Biochemist: The target is a DNA-binding PadR family transcriptional regulator from Nocardiopsis.

Target sequence: METRRSRVLDLAVLGHLAEAPMHGYELRKRLDRELGLLRAFSYGSLYPRLRAMRCGGLVEADGDPSAAAGRRSRIVYRLTDDGRAALLRLLSDSAPAESDDECFGVHFTLFGRTRYEVRMRILAGRRHRLAQRLDALQEALGRLGGRDDPYTYELHRHRAEALRREIGWLDGLIERERRCAERDGAAGPPR

Starting minibinder sequence: MIKMSDYMSKEEQELLIEFLLEKGILTEQDLKETEEHGVTDEVLYDLLVYFEDEFKEYRERKRR

All structures and binding outcomes here are computed predictions, not assay measurements.

The first mutant carries Glu33→Asp and Asp53→Glu. Binder Glu33 rests against target Ser42 and hydrogen-bonds to it, while Asp53 has no steady partner. Is this a poorer binder?

Structural biologist: No, it is predicted to be equivalent. The shorter Asp33 keeps the hydrogen bond and Glu53 stays unengaged, so little changes. The starting design remains the parent sequence, on which mutants are built.

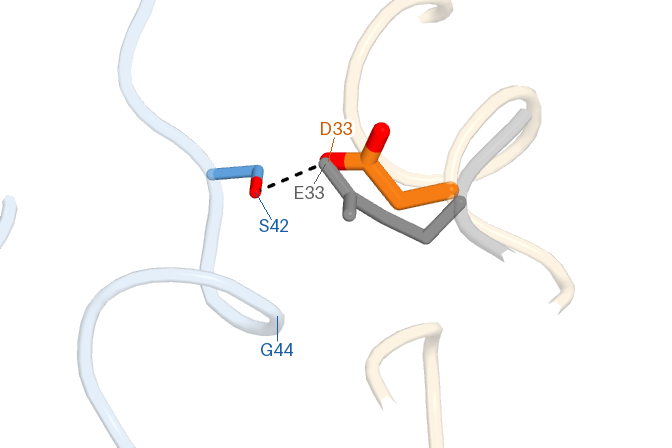
Glu33→Asp near target Ser42 and Gly44, with the old side chain gray, the new one orange and target residues blue. Throughout, dashed lines are the polar contacts of just the one model drawn; the text goes by what most predictions agree on, which may be fewer bonds.

Biochemist: Glu33→Asn alters that same Ser42 partner and comes with Asp46→Ile. Binder Asp46 touches and hydrogen-bonds to target His23 and Tyr47. Does this pair damage the interface?

Structural biologist: Yes, predicted binding suffers greatly, and no reliable bound arrangement emerges. Isoleucine cannot form side-chain hydrogen bonds, a plausible cause, though the two mutations are not separated.

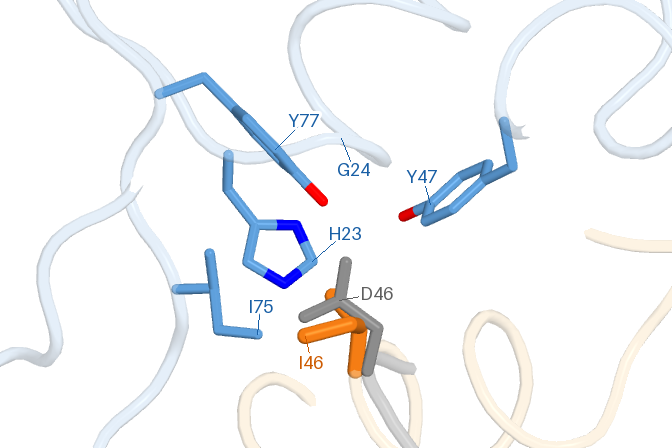
Asp46→Ile superimposed on the earlier pose, near target His23, Tyr47 and Tyr77.

Biochemist: Binder Val43, in helix 3, sits against target Tyr43 and Tyr47. How does Val43→Gln affect the bound state?

Structural biologist: The modelled complex is strongly destabilised. Gln43 keeps only target Tyr47, and binder Asp30 loses its salt bridge to target Arg28. A polar amide probably suits this aromatic patch poorly.

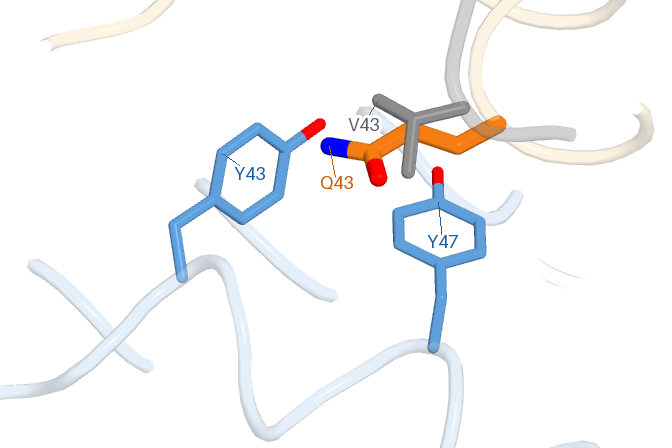
Val43→Gln beside target Tyr43 and Tyr47.

Biochemist: Binder Phe51 leans on target Tyr25. Is the Phe51→Met mutant a poorer binder than the parent sequence?

Structural biologist: No, predicted binding is similar, so the parent sequence stays. Met51 has no steady contact, but binder Thr34 and Val39 gain target Tyr43 and Tyr47 respectively, perhaps compensating.

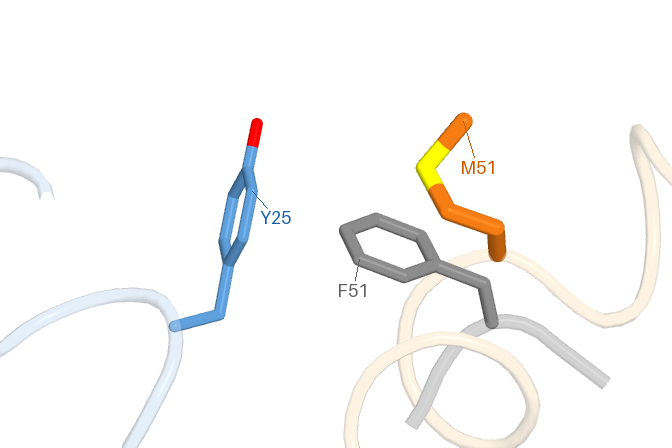
Phe51→Met beside target Tyr25.

Biochemist: Can you tell me whether Tyr45→Asn with Phe51→Leu harms the interface? These helix 3 rings meet target Arg72 and Tyr25, respectively.

Structural biologist: Yes, binding is expected to suffer. Asn45 only grazes target Arg72 and Ile75, and Leu51 loses Tyr25. Since methionine is tolerated at 51, losing the Tyr45 ring is a reasonable suspect.

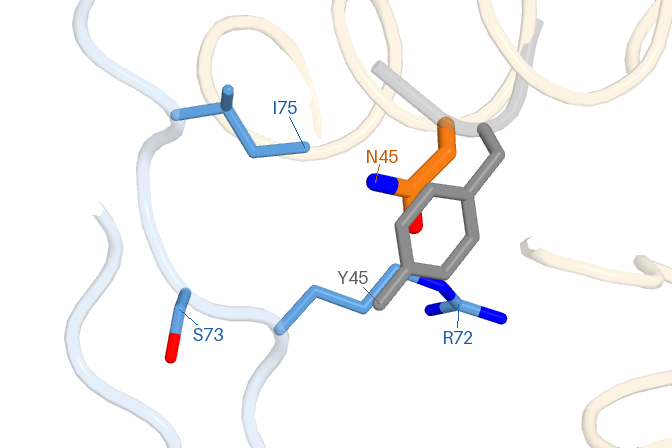
Tyr45→Asn near target Arg72, Ser73 and Ile75.

Biochemist: How would you characterise Tyr45→Ala with Phe51→Tyr, at those same contacts with target Arg72 and Tyr25?

Structural biologist: The predicted bound state is destabilised, and the binder shifts. Tyr51 adds a hydrogen bond to target Tyr25, but Ala45 loses Arg72, again suggesting that position 45 needs a large side chain.

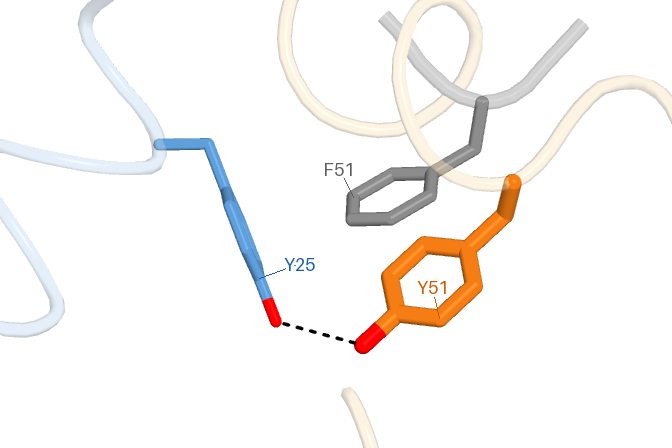
Phe51→Tyr beside target Tyr25.

Biochemist: Val43→Leu enlarges the binder residue lying against target Tyr43 and Tyr47. Does it make a poorer binder?

Structural biologist: No, a better one is predicted, and it becomes the parent sequence. Leu43 keeps both tyrosines, possibly filling the space beside them more fully. Elsewhere, binder Ile2 and Tyr7 gain target Pro65, although the salt bridge to target Arg28 disappears.

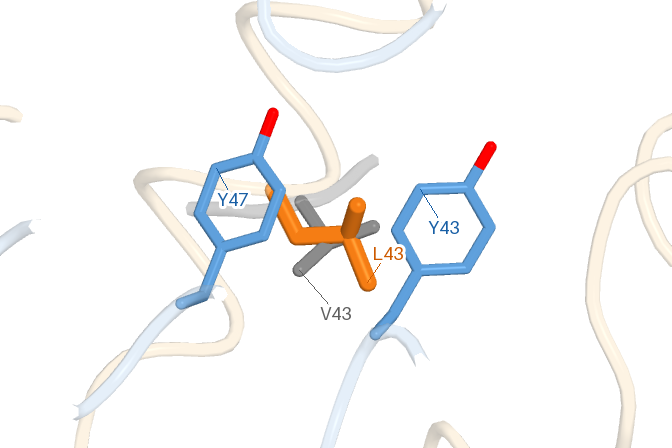
Val43→Leu beside target Tyr43 and Tyr47.

Biochemist: Binder Phe51 still touches target Tyr25. Does Phe51→Tyr alone damage the interface?

Structural biologist: No, predicted binding holds, and the parent sequence stays. Tyr51 preserves the ring contact, which points toward Tyr45→Ala as the problem in the earlier pair.

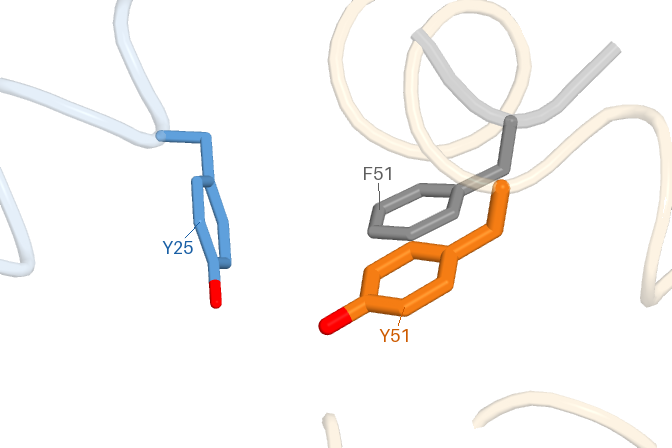
Phe51→Tyr with target Tyr25.

Biochemist: Binder Asp30, in helix 2, touches target Tyr43 and hydrogen-bonds to its backbone. What does Asp30→Leu do to the bound state?

Structural biologist: It is greatly destabilised in the prediction. Leu30 touches target Tyr43 and Gly44 but cannot make the hydrogen bond, probably leaving a backbone group without its polar partner.

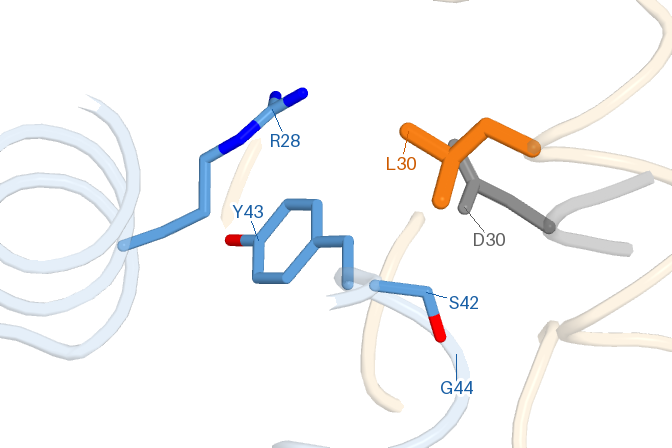
Asp30→Leu near target Arg28, Ser42, Tyr43 and Gly44.

Biochemist: Binder His37, also in helix 2, rests on target Pro48. Is His37→Leu a poorer binder?

Structural biologist: Yes, it is predicted to be poorer. Leu37 still meets that proline, so the contacts do not explain the decline.

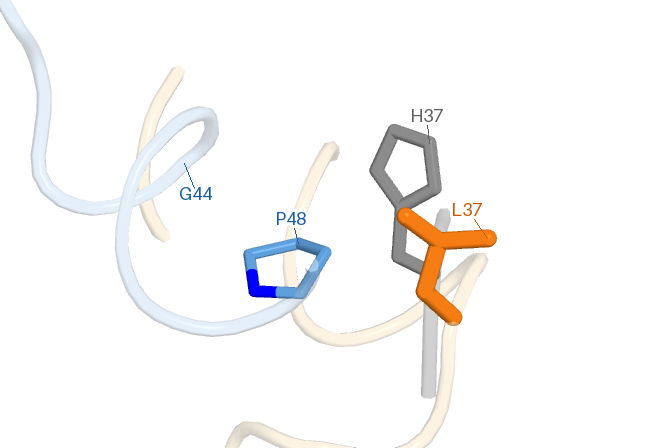
His37→Leu near target Gly44 and Pro48.

Biochemist: Binder Leu47 lies against target Tyr25. Would Leu47→Ala hurt the interface?

Structural biologist: Yes, computed binding suffers. Ala47 loses target Tyr25 and only brushes Tyr43, while binder Asp30 loses its hydrogen bond. Leucine's bulk probably supports this region.

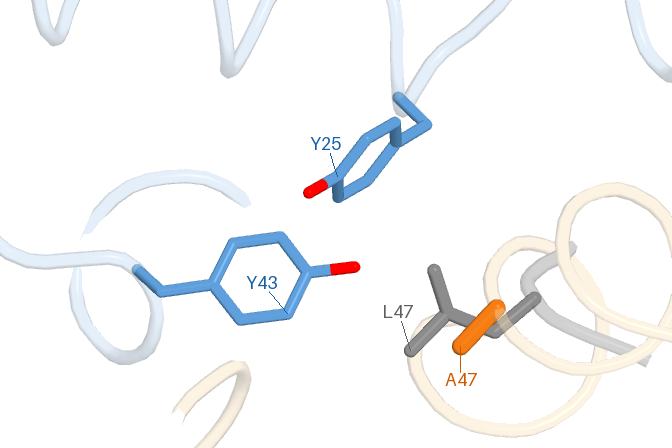
Leu47→Ala near target Tyr25 and Tyr43.

Biochemist: Binder Met1 touches target Arg51, and binder Glu52 forms a salt bridge with target Arg72. What is the impact of Met1→Tyr with Glu52→Asp?

Structural biologist: The modelled bound state is essentially unaltered, probably because both replacements keep those interactions. Neither is carried forward from this mutant.

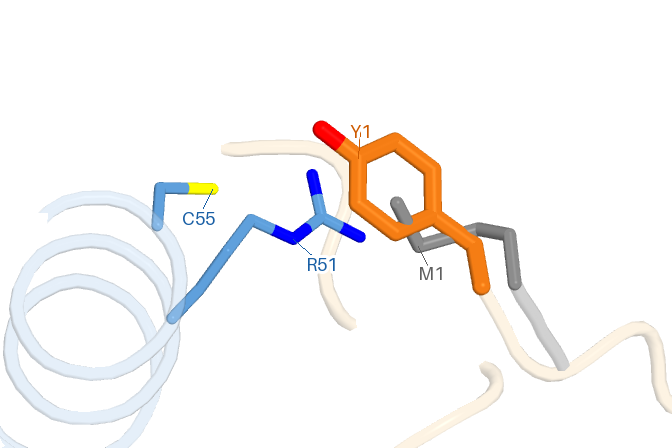
Met1→Tyr near target Arg51 and Cys55.

Biochemist: Binder Leu43 contacts target Tyr43 and Tyr47, and binder Leu48 contacts target Arg72. Is Leu43→Trp with Leu48→Tyr a poorer binder?

Structural biologist: Yes, according to the prediction. Trp43 retains both tyrosines, but Tyr48 has no steady partner, and binder Ile2 and Tyr7 lose target Pro65. Tryptophan may be too bulky there, though either mutation could be responsible.

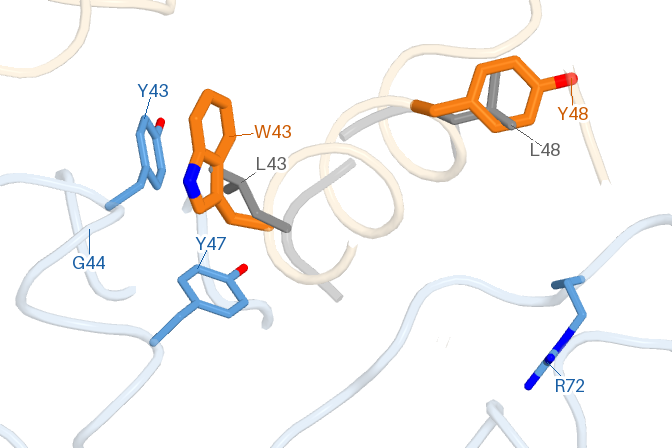
Leu43→Trp and Leu48→Tyr with target Tyr43, Tyr47 and Arg72.

Biochemist: Binder Leu48 touches target Arg72, and binder Glu52 pairs with its charge. Does Leu48→Trp with Glu52→Asp damage the interface?

Structural biologist: No, predicted binding benefits, and both mutations enter the parent sequence. Trp48 and Asp52 both lie against that arginine, and the salt bridge persists. A broad ring beside a carboxylate plausibly suits its flat, positive group. Glu52→Asp appears in an earlier neutral pair, hinting at a role for tryptophan, but neither is tested alone.

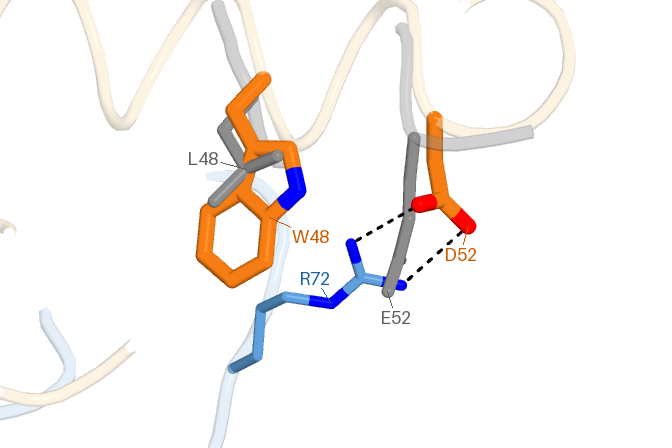
Leu48→Trp and Glu52→Asp around target Arg72.

Biochemist: Binder Asp30 bonds to the backbone of target Tyr43, while binder Val49 touches target Arg72 and Arg74. How do Asp30→Glu and Val49→Glu affect the complex?

Structural biologist: Its predicted stability is about the same, so the parent sequence stays. Glu30 keeps the backbone bond and pairs with target Arg28. Glu49 adds a salt bridge to target Arg74 and a hydrogen bond to His23. The cost of stripping water from these charges may cancel the gains.

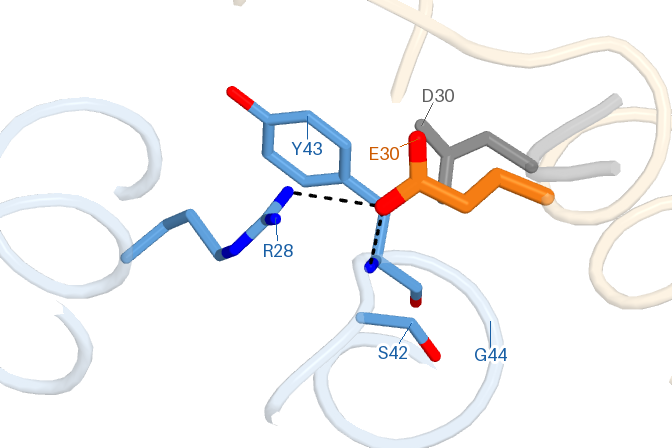
Asp30→Glu near target Arg28, Ser42 and Tyr43.

Biochemist: Is Asp30→Glu alone, at that contact with target Tyr43, a poorer binder?

Structural biologist: No, it is computed to be equivalent, and is not adopted. Glu30 again reaches target Arg28 and keeps the backbone bond. Considering the leucine mutant too, that bond seems to matter more than the extra salt bridge.

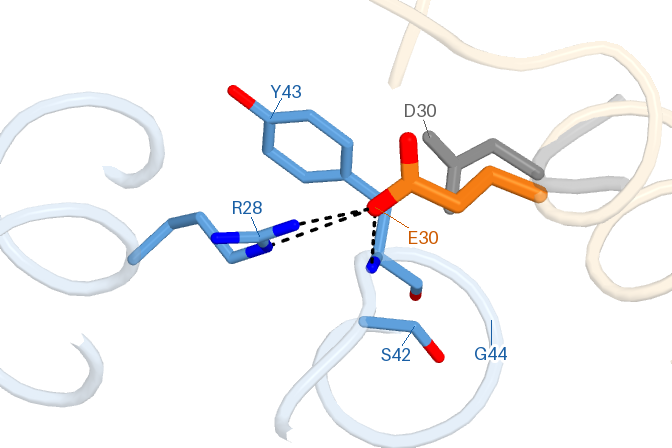
Asp30→Glu with target Arg28, Ser42, Tyr43 and Gly44.

Biochemist: Does Asp30→Glu with Leu43→Val harm the interface? Both old residues touch target Tyr43, and the leucine also meets target Tyr47.

Structural biologist: No, binding is expected to hold, and the parent sequence stays. Glu30 behaves as before, and Val43 contacts both tyrosines. Leucine's earlier advantage may therefore depend on the surrounding sequence.

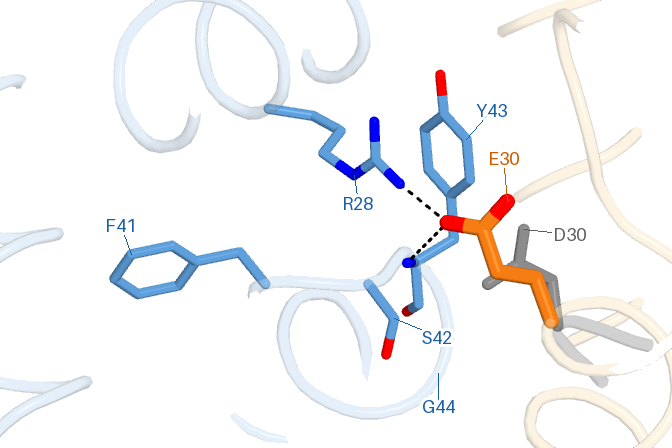
Asp30→Glu near target Arg28, Phe41, Ser42 and Tyr43.

Biochemist: Binder Tyr7, in a loop, touches target Pro65 and bonds to the backbone of Gly70. Binder Val39 nestles against target Tyr47, Pro48 and Arg51. How would you characterise Tyr7→Asn with Val39→Asp?

Structural biologist: The predicted bound state is severely destabilised. Asn7 hydrogen-bonds to target Arg72 and Asp39 pairs with target Arg51, but their contacts with Pro65 and Tyr47 vanish. The new polar links apparently cannot replace the lost nonpolar contact, though each mutation's share is unclear.

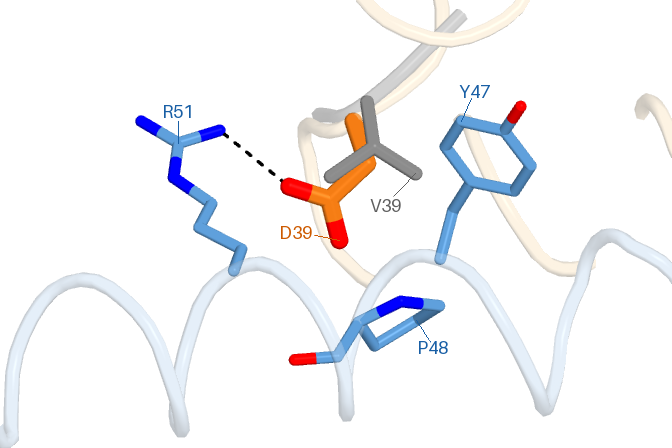
Val39→Asp near target Tyr47, Pro48 and Arg51.

Biochemist: Which design comes out best overall?

Structural biologist: The predictions favor the one carrying Val43→Leu, Leu48→Trp and Glu52→Asp: MIKMSDYMSKEEQELLIEFLLEKGILTEQDLKETEEHGVTDELLYDLWVYFDDEFKEYRERKRR

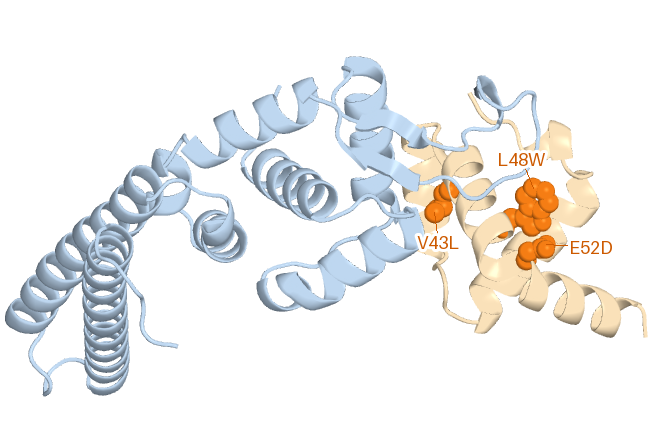
The final complex, with the target pale blue, the binder pale orange and side chains that differ from the start as orange spheres.

Biochemist: What does this target want from a binder?

Structural biologist: The predictions favor nonpolar side chains from helix 3 against the target's tyrosines: Val39 on target Tyr47, leucine or valine at 43 on target Tyr43 and Tyr47, and Leu47 on target Tyr25. Binder Tyr50 and Phe51 also cover Tyr25, although 50 is untested and 51 accepts methionine or tyrosine. Around target Arg72, they favor rings and an acid, supplied by binder Tyr45, Trp48 and Asp52.

They also favor aspartate or glutamate at binder position 30 for the backbone of target Tyr43, and histidine over leucine at 37. Binder Asp46 and Tyr7 look worth keeping, though, as with Val39 and Tyr45, the evidence comes from paired mutations. The changes to avoid are glutamine at 43, leucine at 30, alanine at 47 and probably small residues at 45. Extra salt bridges alone bring no predicted gain.